Target, thiol reductase thioredoxin: MRRVTIKNFWSYDSDECNIQIPIIKDLEEIFKGRVVFENINAEENKEEVERYGIKEFPTIIVECNGREKERFIGLTQELFLKKAIERALSECQ

Starting minibinder, 83 residues: QNLREGSLNVNDQKVIRRLKKAKQDKMSDKLARSFVNNAKLAKRFGVTVDEAYEVLSKEPSLQPVKKALGKKGFRALIELLIQ

Computed backbone of the complex, before any changes:
Amino acid sequence: MRRVTIKNFWSYDSDECNIQIPIIKDLEEIFKGRVVFENINAEENKEEVERYGIKEFPTIIVECNGREKERFIGLTQELFLKKAIERALSECQ
Amino acid sequence: QNLREGSLNVNDQKVIRRLKKAKQDKMSDKLARSFVNNAKLAKRFGVTVDEAYEVLSKEPSLQPVKKALGKKGFRALIELLIQ
Repeated sequence: MRRVTIKNFWSYDSDECNIQIPIIKDLEEIFKGRVVFENINAEENKEEVERYGIKEFPTIIVECNGREKERFIGLTQELFLKKAIERALSECQ
Repeated sequence: QNLREGSLNVNDQKVIRRLKKAKQDKMSDKLARSFVNNAKLAKRFGVTVDEAYEVLSKEPSLQPVKKALGKKGFRALIELLIQ
């Protein structure tokens, strides 16, 4: 079974995250039913932040079957995330 | 250690300086680096300068910089980063 997951690591203290979250919501609608989106608050999920080595917010991780494929540090526009997700969907075995 | 320091070349640094100067040093370093990173993603994914311009020029946080540079100046920075 193939599973593509987008993990958006965000923090209350990051202005860029306020811009990133609506972008993630648009992508959730575009890929509804094909991609799992997880919005992970850093203040509430310190163990996961540490496990992924997240040092800046937002950080967006594209996974295939739980394995990290790509990482985007800082505000990342919808067009590029859409292309990254499409690539992950085509390459995920 | 300096995050993503290996991904910023001399041209990237020049663009960051120009963006901060256009906004009179009010643009955050993170936002300037995000602009640079997104423009370089356009090259990576084969996105045209026109497509990248349309995406970046609509970013609300960049509107003051776009206004200060004008459409041609803003586009020229994107072209420099994508070349």

The site on the target combined a strand, carrying E70, F72 and I73, a loop running from L75 to Q77, and a helix bearing L79, F80, K83, A84 and R87. E16 and I19 lay to one side. All structures and outcomes here were computed predictions, with no experimental test.

The starting binder laid its second helix across this site. Its L41, A42, F45, V47 and V55 made nonpolar contacts, while its S34 and N38 hydrogen-bonded to the backbone of the target's loop. Binder R44 formed a salt bridge with target E70, and binder E59 hydrogen-bonded to target Q77.

## Step 1: Positions 27, 44 and 59

M27->I/R44->K/E59->D was predicted to bind worse than the starting design. Binder M27, in a loop, had made no steady contact with the target. R44 had paired with target E70 while lying near the like charge of target R87, and E59 had reached target Q77. Both of their replacements kept the charge but shortened the reach. The variant had no reliable placement on the target, so the cause could not be traced, and the starting design was kept.

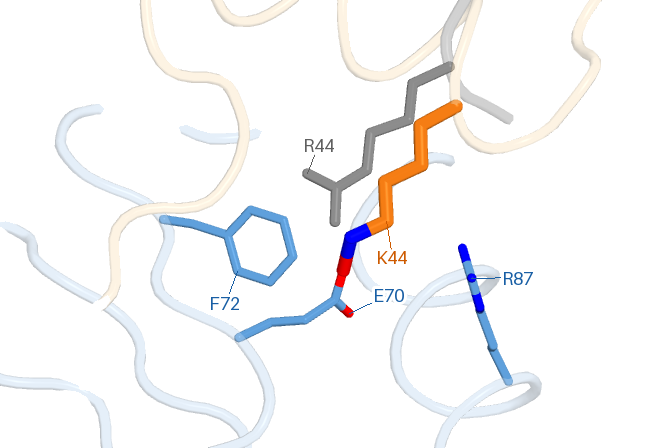
Binder R44->K beside target E70, F72 and R87, with the old side chain in gray, the new one in orange and the target's residues in blue. Dashes in these pictures mark polar contacts in a single prediction; the discussion ignores those that don't recur across predictions.

## Step 2: Positions 13, 44 and 61

With Q13->K/R44->K/S61->R, the binder was predicted to bind far better. Binder S61, in the fourth helix, had only grazed target I19. The longer arginine packed against target I19 and E16 and formed a salt bridge with E16. Binder K44 kept the bridge to target E70, and position 13 stayed out of steady contact. Binder S34 lost its hydrogen bond to the backbone of target L75.

The new charge pair was the likeliest source of the gain, although it was not tested alone. R44->K had now appeared with opposite outcomes, showing how little a grouped change revealed about any one member. All three substitutions were carried forward in the best design so far.

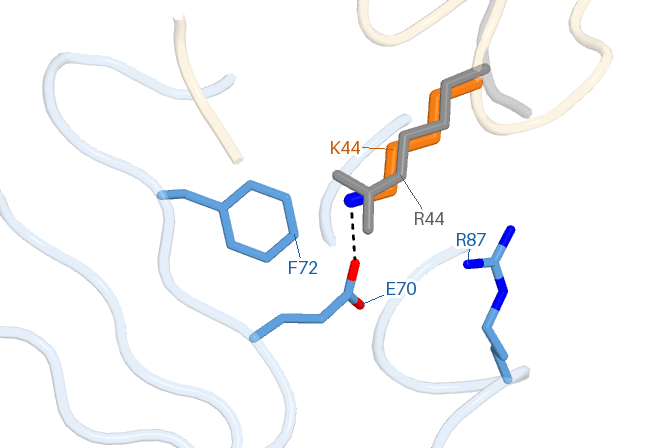
Binder R44->K with target E70, F72 and R87.

## Step 3: Positions 41, 56 and 59

L41->E/L56->V/E59->N was predicted to diminish binding greatly, and was discarded. Binder L41 had rested against the rings of target F72 and F80. Glutamate at such a spot would have to shed water without gaining a partner for its charge. Binder L56 had brushed target Q77, and E59 had hydrogen-bonded to it. No dependable complex emerged, so the loss of the leucine's fit was only a plausible explanation.

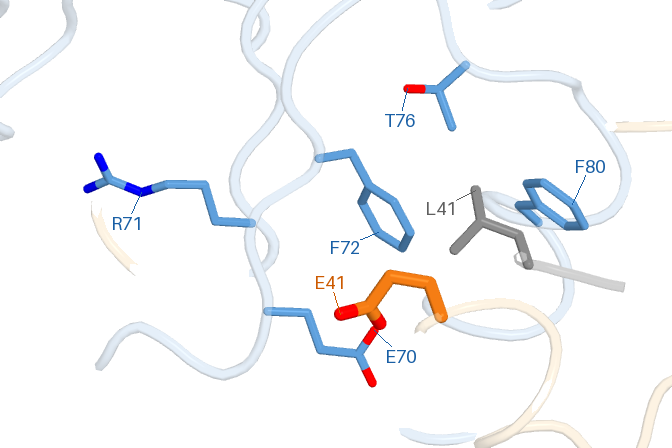
Binder L41->E among target E70, R71, F72, T76 and F80.

## Step 4: Positions 1, 2 and 41

Q1->E/N2->P/L41->R was also predicted to bind much worse than the best design so far. In the binder's opening loop, Q1 had lightly touched target E70 and R71, and N2 had packed against target I73. The variant's position on the target was uncertain, and it was dropped. Charges of both signs had now accompanied losses at position 41, consistent with a preference for a nonpolar partner beside the target's phenylalanines.

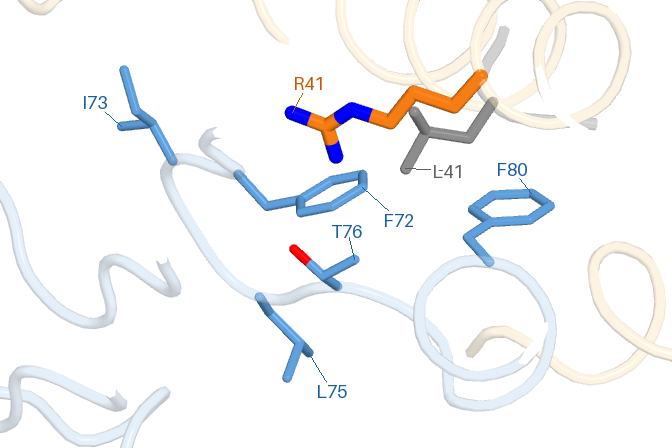
Binder L41->R near target F72, I73, L75, T76 and F80.

## Step 5: Positions 44, 55 and 59

Predicted binding fell steeply with K44->I/V55->I/E59->N. Isoleucine could not maintain the salt bridge from binder position 44 to target E70. In the third helix, binder V55 had fitted against target Q77 and L79, where the larger isoleucine needed extra room. Asparagine removed the charge from target Q77's partner at position 59. With no trustworthy bound structure, these effects could not be separated, and none of the substitutions was retained.

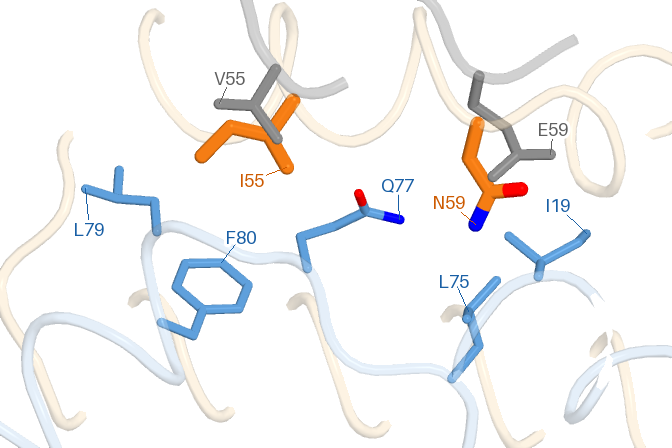
Binder V55->I/E59->N with target I19, L75, Q77, L79 and F80.

## Step 6: Positions 34, 45 and 51

S34->A/F45->L/E51->R was predicted to bind far worse and was set aside. The ring of binder F45 had spanned target F72, F80, K83, A84 and R87. Leucine kept hold of F80, K83 and A84 but no longer reached F72 or R87. Binder A34 remained marginal, and R51 packed against target L79, which E51 had only skimmed.

Elsewhere, binder N37 and K44 gained hydrogen bonds, but E59 lost its bond to target Q77, and V47 slipped off target L79. The result suggested that new peripheral contacts could not make up for poorer coverage at the center.

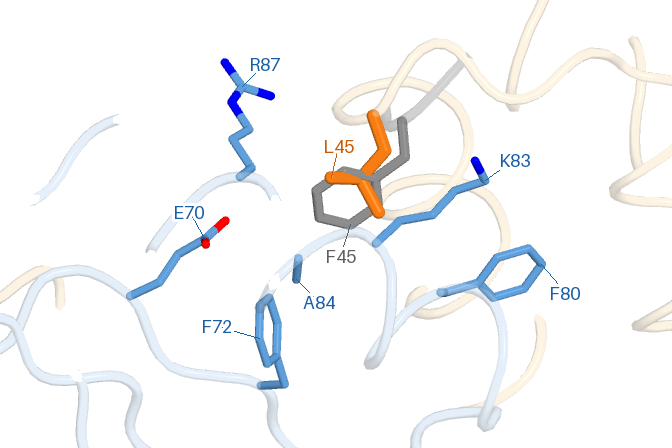
Binder F45->L against target E70, F72, F80, K83, A84 and R87.

## Step 7: Positions 2, 41 and 55

A large drop in predicted binding followed N2->S/L41->S/V55->I, leaving the best design so far unchanged. Binder N2 had lain against target I73, and V55 against target Q77 and L79. The small, polar serine at position 41 would have left much of the space beside target F72 and F80 unfilled. This remained an inference, since the variant settled into no convincing arrangement with the target.

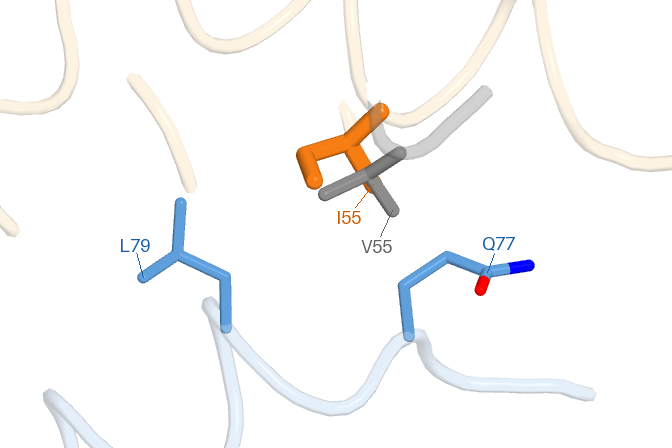
Binder V55->I next to target Q77 and L79.

## Step 8: Positions 1, 38 and 45

Q1->H/N38->P/F45->M was predicted to diminish binding severely and was not kept. Binder Q1 had been peripheral, but N38 had hydrogen-bonded to the backbone of target L75 and Q77. Proline could not donate those bonds and was liable to kink the second helix. Methionine at position 45 preserved nonpolar character but gave up the broad, rigid ring. Either change could have mattered, and the complex was too uncertain to show which.

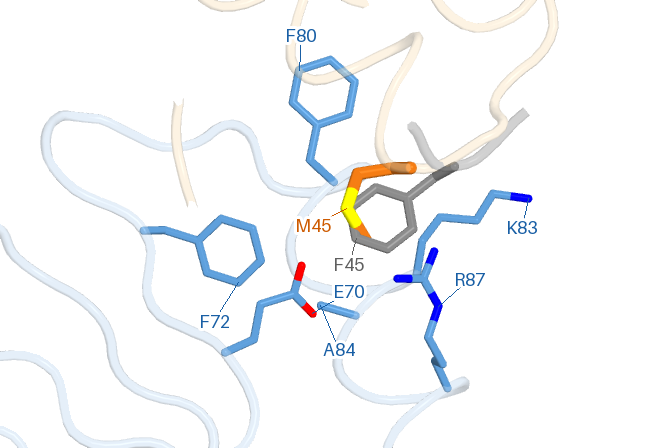
Binder F45->M with target E70, F72, F80, K83, A84 and R87.

## Step 9: Positions 2, 41 and 45

The aromatic set N2->F/L41->W/F45->Y was predicted to bind much worse. Binder F2 lost the contact that N2 had made with target I73. W41 and Y45 both still packed against target F72, and the tyrosine hydroxyl offered a new hydrogen bond to target E70, but neither residue packed against target F80 any longer.

Binder K30, S34 and N37 also gained polar contacts, without rescuing the design. The larger rings may have fitted the central surface less well, suggesting that shape mattered as well as hydrophobicity. The set was rejected.

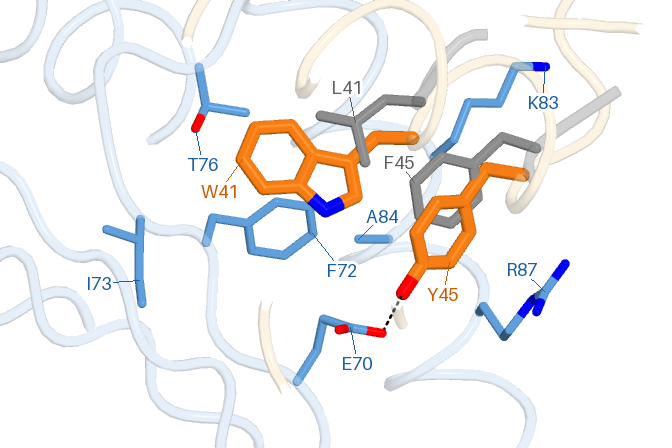
Binder F45->Y/L41->W among target E70, F72, I73, T76, K83, A84 and R87.

## Step 10: Positions 41, 42 and 61

For L41->S/A42->F/R61->K, the prediction was far worse binding, and the variant was discarded. Serine again removed the leucine that had covered target F72 and F80. Binder A42 had been close enough to touch F80 with only a methyl group, so phenylalanine risked crowding it. Lysine at position 61 kept a positive charge for target E16, but no reliable structure showed whether that bridge survived.

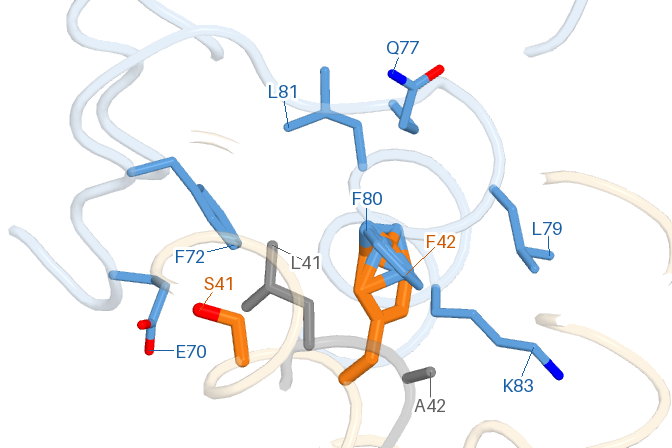
Binder L41->S/A42->F with target E70, F72, Q77, L79, F80, L81 and K83.

## Step 11: Positions 42, 47 and 51

A42->R/V47->Q/E51->I was predicted to diminish binding sharply. Binder V47, in the loop after the second helix, had nestled against target L79, F80 and K83. Glutamine there and arginine at position 42 put longer, polar side chains where compact nonpolar ones had met F80, a likely mismatch. Binder E51 had made only a glancing contact with L79. The variant could not be placed with confidence and went no further.

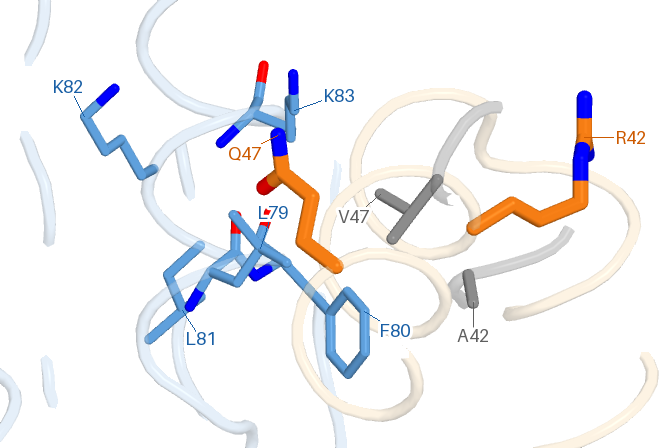
Binder V47->Q/A42->R, laid onto the earlier design's pose, with target L79, F80, L81, K82 and K83.

## Step 12: Positions 3, 38 and 59

L3->Q/N38->H/E59->D was predicted to boost binding. Binder H38 kept the hydrogen bond to the backbone of target Q77 and the packing against Q77 and F80, but gave up the bond to target L75. The shorter D59 only grazed Q77, and position 3 remained without steady contact.

Elsewhere, binder K30 gained a salt bridge with target E16, and the backbone of binder K44 hydrogen-bonded to target R87. Binder F45 shifted from target F80 toward E70, while R61 lost its packing but kept its bridge to E16. The gain may have come from this resettling, as the substituted residues' own contacts did not explain it. All three substitutions were carried into the new best design so far.

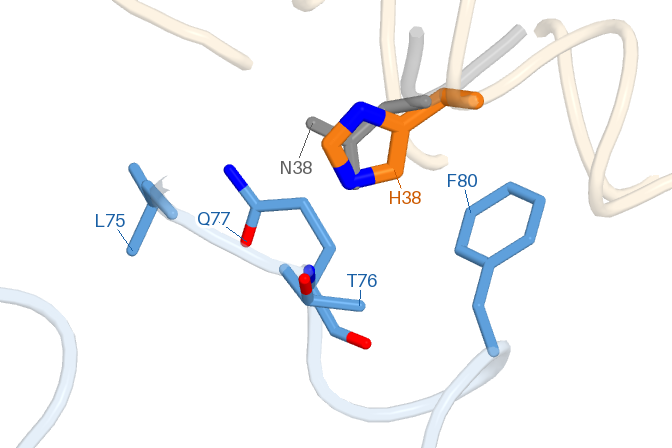
Binder N38->H beside target L75, T76, Q77 and F80.

## Step 13: Positions 45, 59 and 61

Against this new reference, F45->L/D59->G/R61->V was predicted to bind far worse and was dropped. It removed both the binder ring that stretched from target E70 and F72 to K83, A84 and R87, and the arginine that paired with target E16. Glycine at position 59 sacrificed little direct contact but could have loosened its loop. No well-defined complex was available to apportion the loss.

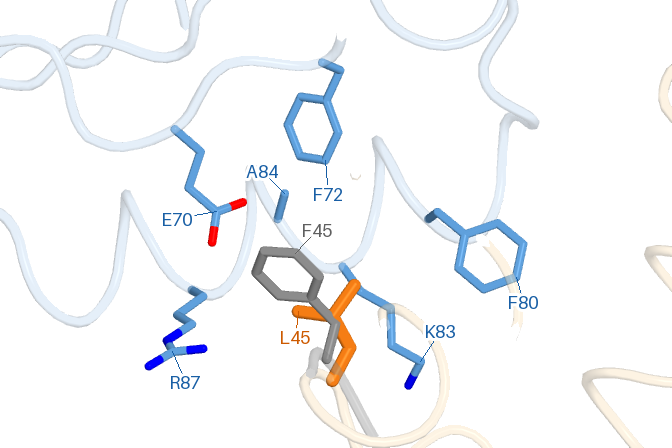
Binder F45->L with target E70, F72, F80, K83, A84 and R87.

## Step 14: Positions 2, 37 and 44

N2->Y/N37->L/K44->H brought a large decline in predicted binding. Binder Y2 packed against target E70, which N2 had merely brushed, and L37 stayed as marginal to target I73 as N37 had been. H44 kept the backbone hydrogen bond to target R87 and added another, but lost the salt bridge with E70. Binder K30 also stopped packing against target E16. The short, mostly neutral histidine seemed a poor substitute for lysine's charge, and the variant was not adopted.

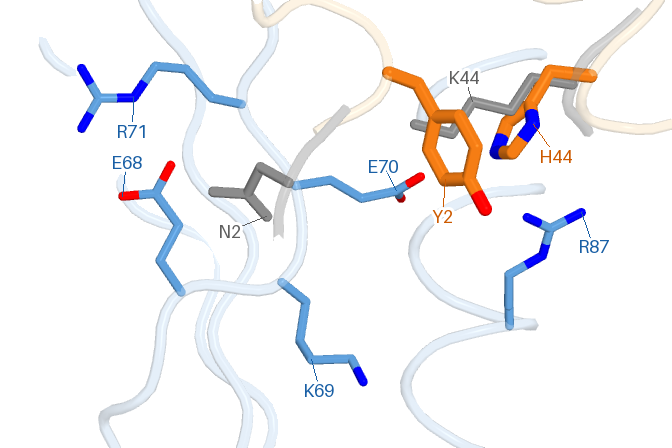
Binder K44->H/N2->Y near target E68, K69, E70, R71 and R87.

## Step 15: Positions 2, 38 and 45

The binder carrying N2->Y/H38->Y/F45->R was predicted to bind much worse, and was abandoned. Position 2 had been at the rim of the interface. Tyrosine at position 38 was probably too long to reproduce histidine's bond to the backbone of target Q77. Arginine at position 45 replaced a packing ring with a positive charge near target K83 and R87. These were chemical expectations, because the variant's bound arrangement was unresolved.

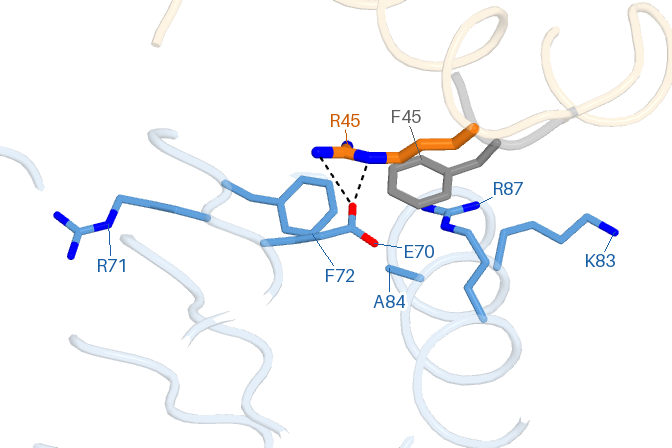
Binder F45->R among target E70, R71, F72, K83, A84 and R87.

## Step 16: Positions 5, 44 and 47

E5->I/K44->R/V47->L was predicted to diminish binding greatly. Binder I5 removed a like-charge approach to target E70 and packed against target F72, an apparently favorable exchange. R44 kept the bridge to E70, but lost the backbone bond to target R87 and lay close to its positive charge. L47 lost valine's packing against target L79 and F80 and scarcely reached K83.

Binder F45 also moved off target E70 and F72 toward F80, and binder R4 came close to the like charge of target R71. Even a modest enlargement at position 47 may therefore have disturbed the fit. These substitutions were not retained.

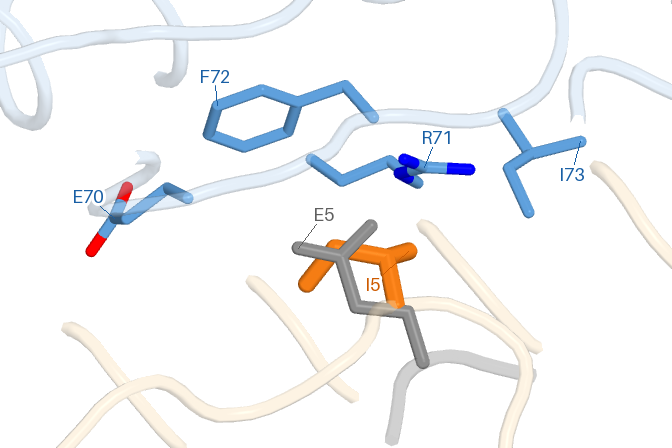
Binder E5->I with target E70, R71, F72 and I73.

## What the target wanted

The best design overall came from step 12 and carried L3->Q/Q13->K/N38->H/R44->K/E59->D/S61->R. It had a confidently modelled interface and was predicted to bind far better than the starting design.

Final sequence: QNQREGSLNVNDKKVIRRLKKAKQDKMSDKLARSFVNHAKLAKKFGVTVDEAYEVLSKDPRLQPVKKALGKKGFRALIELLIQ

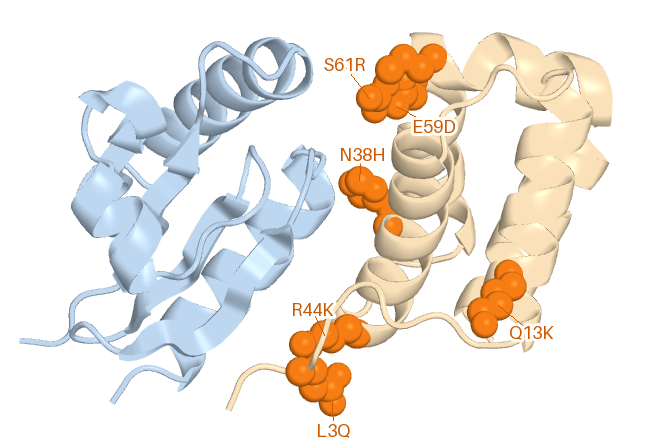
The whole final complex, with the target in pale blue, the binder in pale orange and the side chains that differ from the start as orange spheres.

The predictions favored a closely fitted nonpolar center: binder L41 against target F72 and F80, binder F45 spanning the target's strand and helix, and compact valines at binder positions 47 and 55 against target L79 and F80. Every variant that altered these residues, or the neighboring A42, was predicted to bind far worse, though each carried other substitutions too.

Around that center, the predictions favored positive side chains for the target's acidic residues, with binder K44 facing E70 and binder K30 and R61 facing E16. Binder position 38 suited a modestly sized hydrogen-bond donor, histidine or asparagine, for the backbone of target Q77. They argued against charge, cavities or extra bulk in the center, proline in the contact helix, and giving up central packing or a salt bridge for additional contacts at the rim.